Scientist: The target is a DUF1223 domain-containing protein from Pelagibacterium, possibly just one domain of it, and the binder is a nanobody, numbered sequentially.

Target: MDVEAETEDVVILRAGPRSDLGEAIVWLVAFRNSAEVDIARGDNMGQRLSYSHIVTSRQPVGMWDPASGAAIRVPVPEALGPGNDGLALIIQEKNGALPGRILGAAAIMR

Starting nanobody: EVQLVESGGGLVQAGGSLRLSCVASGITIEGNSMAWYRQPPGNERDWVATIYRRILSYADSVKGRFTVSRDNAKNTLYLQMNSLEPEDTATYYCWDMDEDIWGQGTLVTVSS

This is the structural model for those sequences.
Amino acid sequence: MDVEAETEDVVILRAGPRSDLGEAIVWLVAFRNSAEVDIARGDNMGQRLSYSHIVTSRQPVGMWDPASGAAIRVPVPEALGPGNDGLALIIQEKNGALPGRILGAAAIMR
Amino acid sequence: EVQLVESGGGLVQAGGSLRLSCVASGITIEGNSMAWYRQPPGNERDWVATIYRRILSYADSVKGRFTVSRDNAKNTLYLQMNSLEPEDTATYYCWDMDEDIWGQGTLVTVSS
């Protein structure tokens, strides 16, 4: 699975076909890298507590097909939105009501 | 009451065009991932197109011929179908992927 820049603001996700797999959903995930809390007083004064990769949204944006794969064009500033540090594209196999396997993932950091 | 209602299907000759509409009530589709699927006679439902904001994606079989769009003021999803082929004959369904709600479908028949 490849992510390449088409322009300064647009990337294309491409994922090749795999005939031994079923159809999958392409998810667009936005996240913040961390949330930091400064400890102002006490024994831990001066330490920063951080929380990594807080997911803020998860949206289906297309399908991946075993015969043809997928190609998804993403305008990054618009897709990222306010307050987020990065995007991930995740391909997850369909499995009815149950979570399917993650077939691939790629991230775009700012 | 939440529902999606497709319309605009009908009989059209090959090479023709149709525009399908999917009107939502009881929910707002702005900001949701919306999709079109189709079910040819005697076959499974096939994905056609998905729209989320300005991210559009299409099945290979319809690229360059079909365009998905949305009018948020009318709470309506559209599918513009051009250069129709007999293989496009199917019942077309609208799907709100966030709410997991399907419409009842609209039949498109393309004659040679």

Where does it sit?

Colleague: Mainly along the target's strand from Q59 to M63, reaching out to L28, S68, P75 and the helical E78. Every structure and outcome here is a computed prediction, with no assay behind it. We compare each mutant with the template, the best design so far.

Scientist: The binder's Y52, in CDR2, rests against the target's L28, Q59 and V61. Is Y52R predicted to bind better or worse than the template?

Colleague: Far worse, with no reliable pose. A flexible, charged arginine probably suits that largely nonpolar patch poorly.

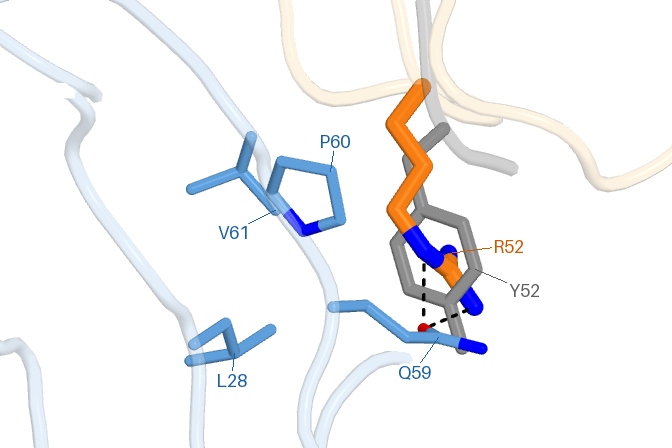
Y52R beside target L28, Q59 and V61, with the old side chain gray, the new one orange and target residues blue. Only one of the repeated predictions is pictured each time, with dashes for its possible hydrogen bonds; the text follows the consensus of the predictions, so the two can differ.

Scientist: The binder's S57, also in CDR2, hydrogen-bonds to the backbone of target V61. Would Y52E+S57A be expected to outcompete the template?

Colleague: No, it would plausibly lose by a wide margin. The model cannot place it confidently. Both a ring and a hydroxyl are gone, so neither substitution can be blamed alone.

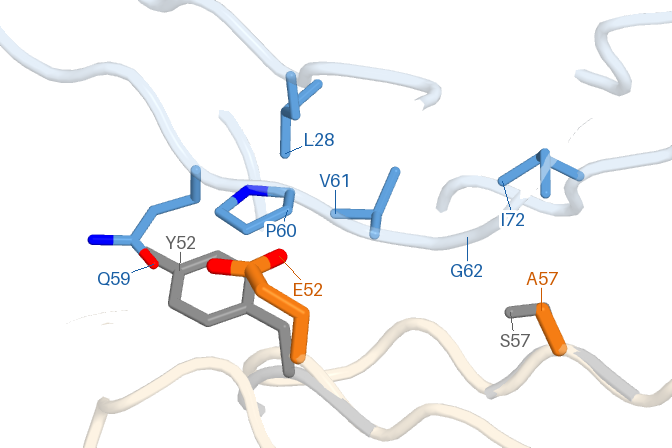
Y52E+S57A laid onto the template's pose, near target L28, V61 and I72.

Scientist: The binder's E99, in CDR3, has no steady target contact. Does the modelled binder attach better after E99D?

Colleague: No, about as before. Aspartate keeps the charge and makes no lasting contact either, so the target presumably hardly notices.

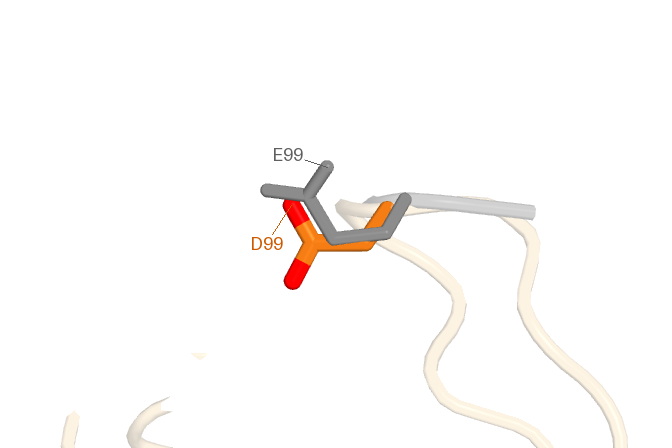
E99D, with no target residue close enough to draw.

Scientist: In CDR1, the binder's N32 only grazes target Q59. How does predicted binding change with N32Y+Y52Q, which also replaces the ring on L28, Q59 and V61?

Colleague: It is far worse, and no convincing pose emerges. Losing Y52 may be enough, though N32Y could contribute.

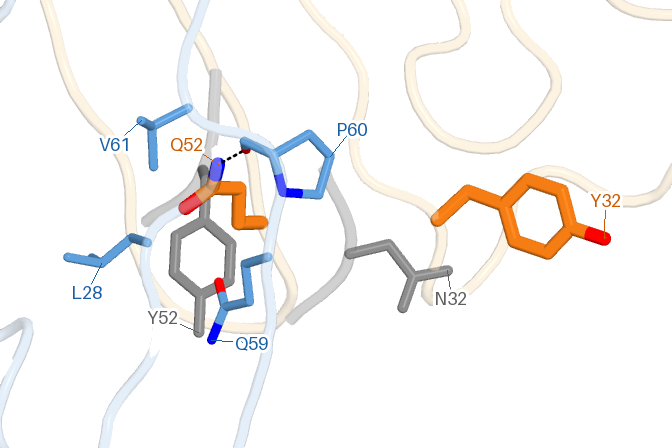
N32Y+Y52Q near target L28, Q59, P60 and V61.

Scientist: Would S57D, replacing the serine bonded to target V61, outcompete the template in the predictions?

Colleague: Plausibly not; they look evenly matched. Aspartate bonds to the target's M63 backbone instead and lies against G62 and I72, apparently a fair exchange.

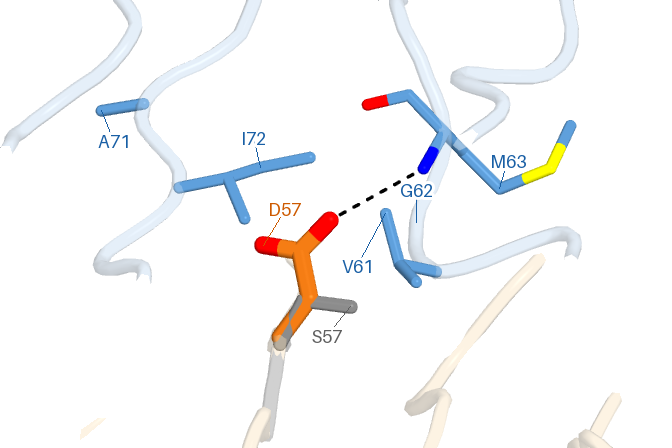
S57D among target V61, G62, M63 and I72.

Scientist: The binder's T50, in CDR2, sits against target V61 and G62. Is attachment predicted to improve with T50I?

Colleague: Yes, it attaches better. Isoleucine keeps those contacts and reaches M63. The extra nonpolar packing probably outweighs the binder's D46 now approaching the target's like-charged E23. T50I becomes the template.

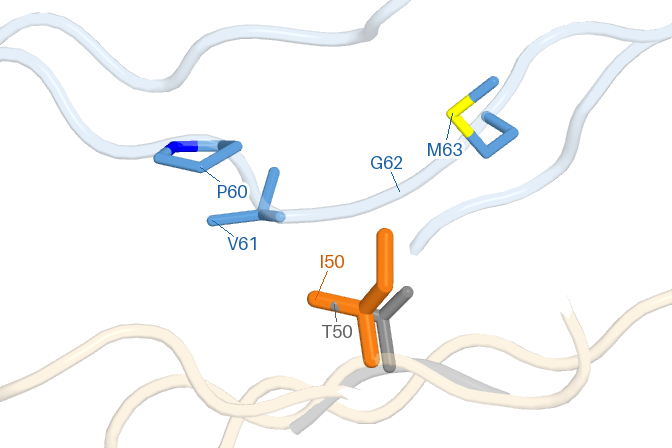
T50I beside target V61, G62 and M63.

Scientist: On this template, S57 still bonds to target V61. Should S57E bind better or worse?

Colleague: Far worse, by prediction. Glutamate touches the target's I72 and bonds to the R73 backbone, and binder D46 no longer sits near E23. Those contacts alone don't explain so large a drop.

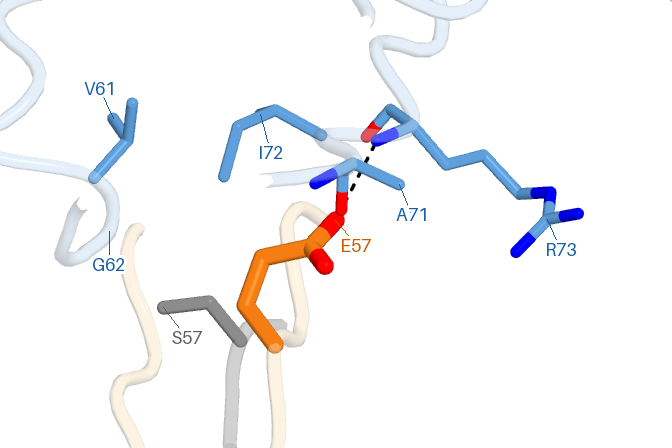
S57E near target V61, I72 and R73.

Scientist: The binder's S33, in CDR1, hydrogen-bonds to target Q59 and the backbone of P60, and nestles against P60. Would S33T+S57E, which also changes the serine on V61, be expected to beat the template?

Colleague: No, it would plausibly lose badly. The pose shifts, putting T33 on target M63 and E57 on W27, while binder W47 leaves M63 and I50 leaves V61. S57E already fares poorly on this template, so threonine's share is unclear.

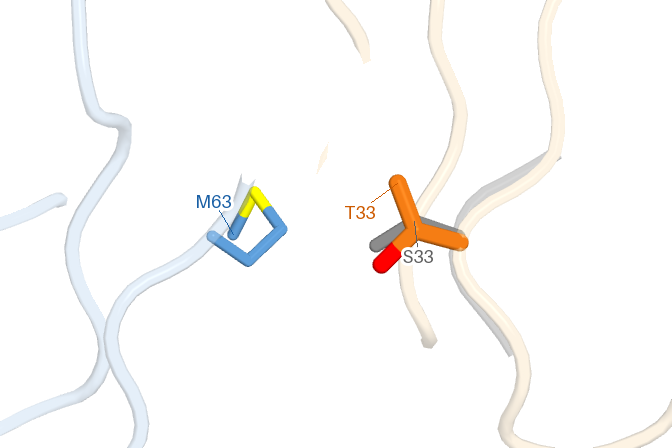
S33T near target M63, with the old binder laid onto the new pose.

Scientist: In CDR2, the binder's R54 forms a salt bridge with target E78, and I55 lies against V61 and V74. Does the modelled binder attach better after R54L+I55T?

Colleague: No, far less well, with no dependable pose. Removing a charge pair and shrinking a nonpolar contact could each hurt.

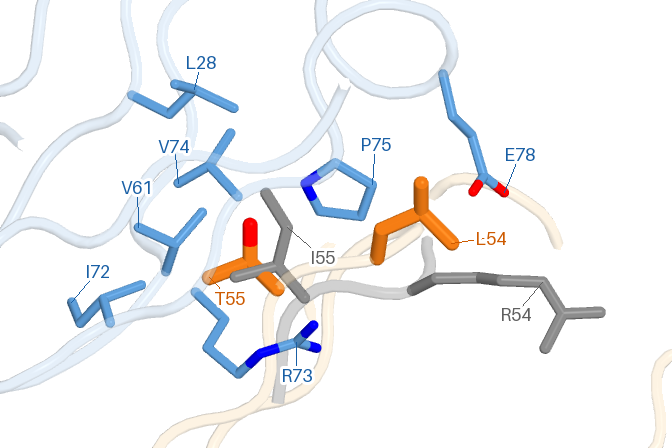
R54L+I55T laid onto the template's pose, near target V61, V74 and E78.

Scientist: Y52I keeps a hydrophobic side chain where tyrosine meets target L28, Q59 and V61. Is predicted binding better or worse?

Colleague: Far worse; the complex has no trustworthy arrangement. Hydrophobicity alone seems insufficient, so the ring's reach, flat shape or hydroxyl probably matters.

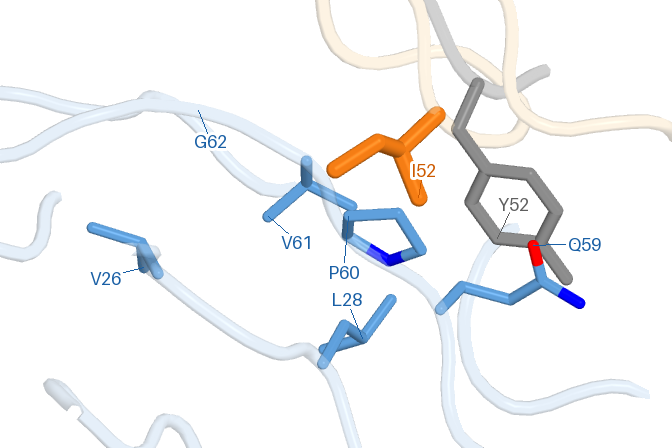
Y52I laid onto the template's pose, beside target L28, Q59 and V61.

Scientist: The binder's M97, in CDR3, leans on target P60. Would S57R+M97Y, also giving up the serine bonded to V61, be predicted to outcompete the template?

Colleague: No, it would plausibly fall far behind, lacking a credible pose. Either larger side chain might crowd the interface.

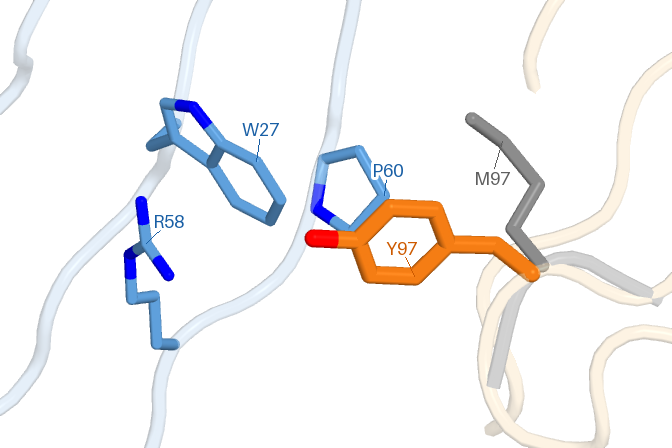
M97Y laid onto the template's pose, near target W27, R58 and P60.

Scientist: Does S57K alone, replacing that same bond to V61, improve predicted attachment?

Colleague: No, it attaches far less well and finds no settled pose. Lysine cannot accept a hydrogen bond from a backbone amide, and its charge may be unwelcome near the target's R73.

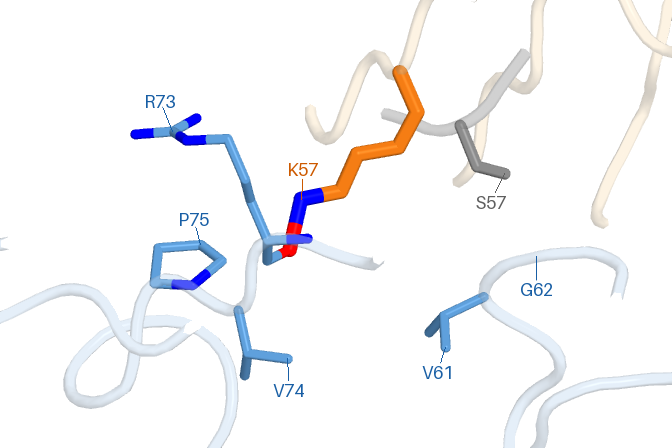
S57K near target V61, G62 and R73.

Scientist: Y52H+S57A puts a smaller ring against target L28, Q59 and V61 and removes the hydroxyl bonded to V61. Is it expected to bind better or worse?

Colleague: Far worse, with its placement uncertain. Histidine may be too small and polar, but the alanine could also be responsible.

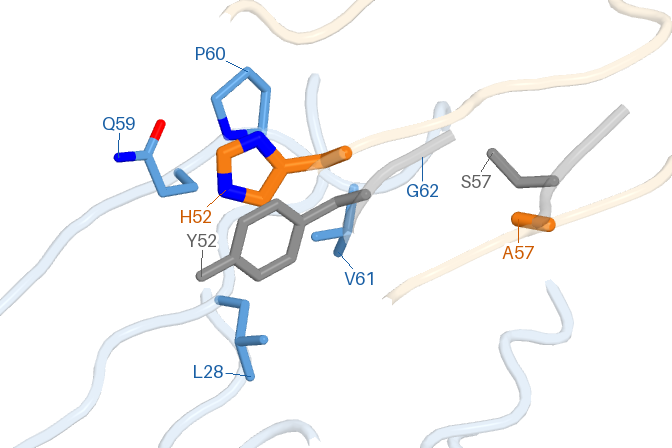
Y52H+S57A near target L28, Q59, V61 and G62.

Scientist: Would S33D, changing the serine bonded to target Q59 and P60, outcompete the template in the model?

Colleague: No, it would plausibly lose heavily, and no firm pose appears. Serine can donate a hydrogen bond to the P60 carbonyl, whereas a charged aspartate cannot, which may explain it.

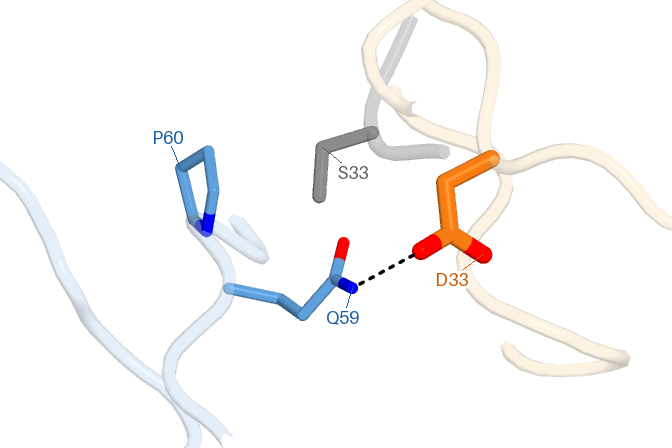
S33D beside target Q59 and P60.

Scientist: Now take I55T alone, where isoleucine contacts target V61 and V74. Is attachment predicted to improve?

Colleague: No, it is far weaker. Threonine instead touches R73 and bonds to its backbone, which apparently cannot replace the nonpolar packing. This could account for the R54L+I55T result too.

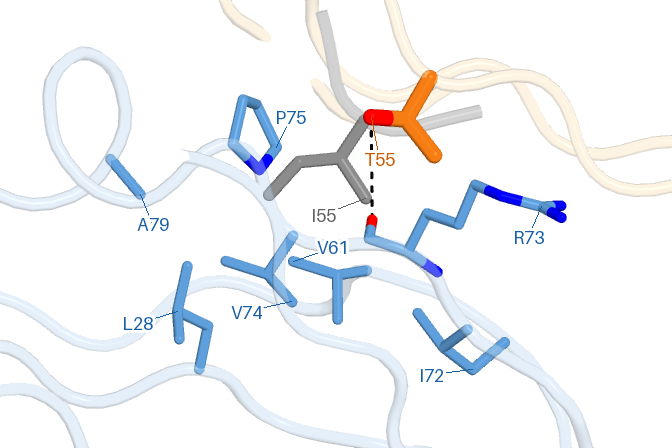
I55T among target V61, R73 and V74.

Scientist: The binder's I50 covers target V61, G62 and M63, and S57 bonds to V61. Is I50T+S57E predicted to bind better or worse than the template?

Colleague: Better, and it becomes the template. T50 touches only G62, while E57 bonds to the target's M63 and A71 backbones and rests on I72. The binder's framework joins in, with Y37 bonding to E23 and W47 reaching D65, and D46 is no longer near E23. Binder Y52 does lose L28, and R53 its bond to the E78 backbone.

Since S57E fares so badly alongside I50, the positions appear coupled. The smaller threonine may let glutamate settle where it bridges two stretches of target backbone.

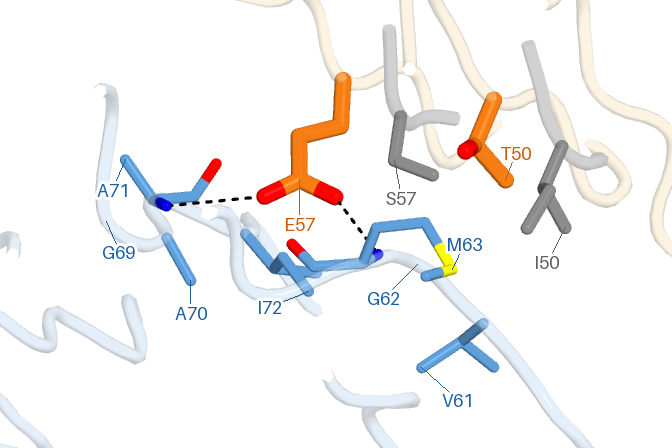
I50T+S57E near target G62, M63, A71 and I72.

Scientist: The binder's D98, in CDR3, hydrogen-bonds to target Q59, as does S33, which also holds P60. Would S33F+D98N be expected to outcompete the new template?

Colleague: No, it would plausibly lose by far, with no clear pose. Phenylalanine probably overfills serine's space and cannot make its bonds, though D98N is not assessed separately.

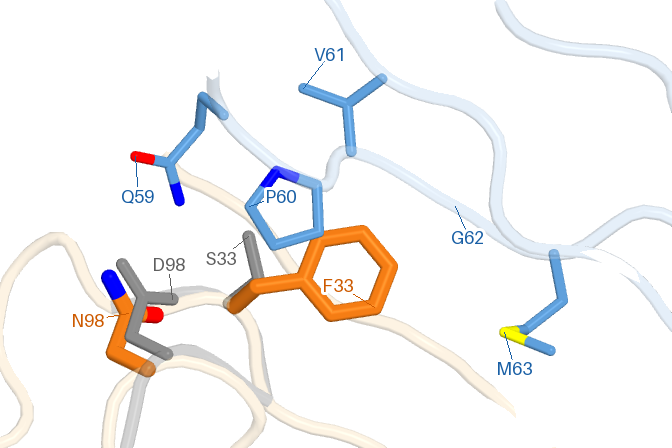
S33F+D98N laid onto the template's pose, near target Q59 and P60.

Scientist: R54H+D98L changes the salt bridge to target E78 and the hydrogen bond to Q59. Does the modelled binder attach better?

Colleague: No, far less well. H54 touches and hydrogen-bonds to E78, L98 lies on target W27 and P60, and binder M97 reaches M63. But the binder loses the bonds from S33 to Q59, E57 to A71 and D60 to S68. The added packing seemingly cannot repay the lost polar contacts, whichever substitution is responsible.

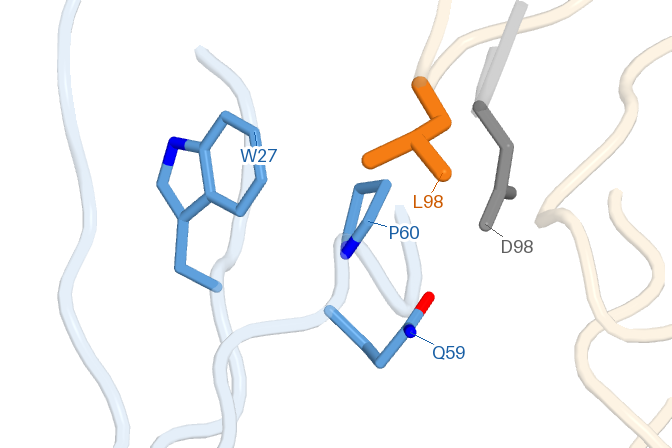
D98L near target W27, Q59 and P60.

Scientist: The binder's Y52 now contacts target Q59 and V61, while E57 bonds to M63 and A71 and touches I72. Is Y52I+E57W predicted to bind better or worse?

Colleague: Far worse, without a reliable pose. Y52I is already damaging on the previous template, and tryptophan probably cannot reproduce glutamate's backbone bonds.

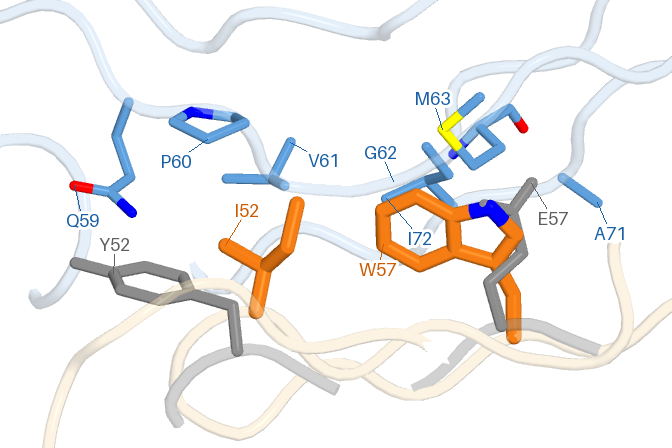
Y52I+E57W laid onto the template's pose, near target V61, M63, A71 and I72.

Scientist: Which design is best overall?

Colleague: The I50T+S57E mutant. Because position 50 reverts, it differs from the start only by S57E, yet its predicted binding is far better and its interface is confidently modelled.

Final nanobody: EVQLVESGGGLVQAGGSLRLSCVASGITIEGNSMAWYRQPPGNERDWVATIYRRILEYADSVKGRFTVSRDNAKNTLYLQMNSLEPEDTATYYCWDMDEDIWGQGTLVTVSS

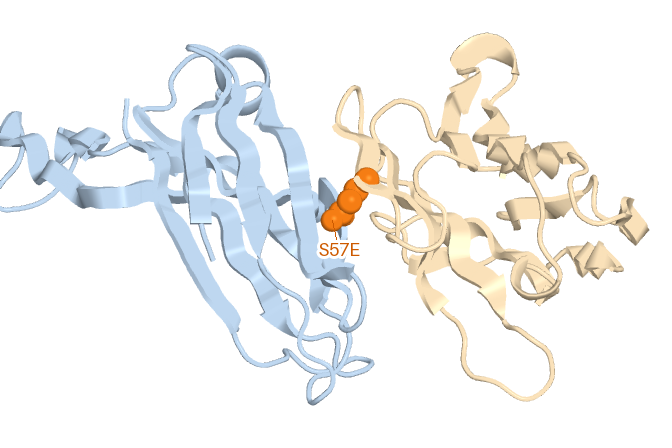
The final complex, with the target pale blue, the binder pale orange and the side chain that differs from the start as orange spheres.

Scientist: So what does this target want from a binder?

Colleague: The predictions favor close packing on its Q59 to M63 strand, secured by hydrogen bonds to its backbone. On the binder, that means a small donor, S33, at target P60, tyrosine at 52 over Q59 and V61, and nonpolar I55 against V61 and P75. They favor glutamate at 57, bonded to M63 and A71, provided position 50 is threonine. Around this core, the best design pairs binder R54 with E78, D98 with Q59, Y37 with E23, W47 with M63 and D65, and M97 with I25 and P60, though none of these is varied alone.

The predictions argue against replacing Y52, putting charge and probably bulk at 33, making 55 polar, placing lysine at 57, or combining I50 with E57. A substitution's value here can depend on its neighbours, so positions 50 and 57 are best chosen together.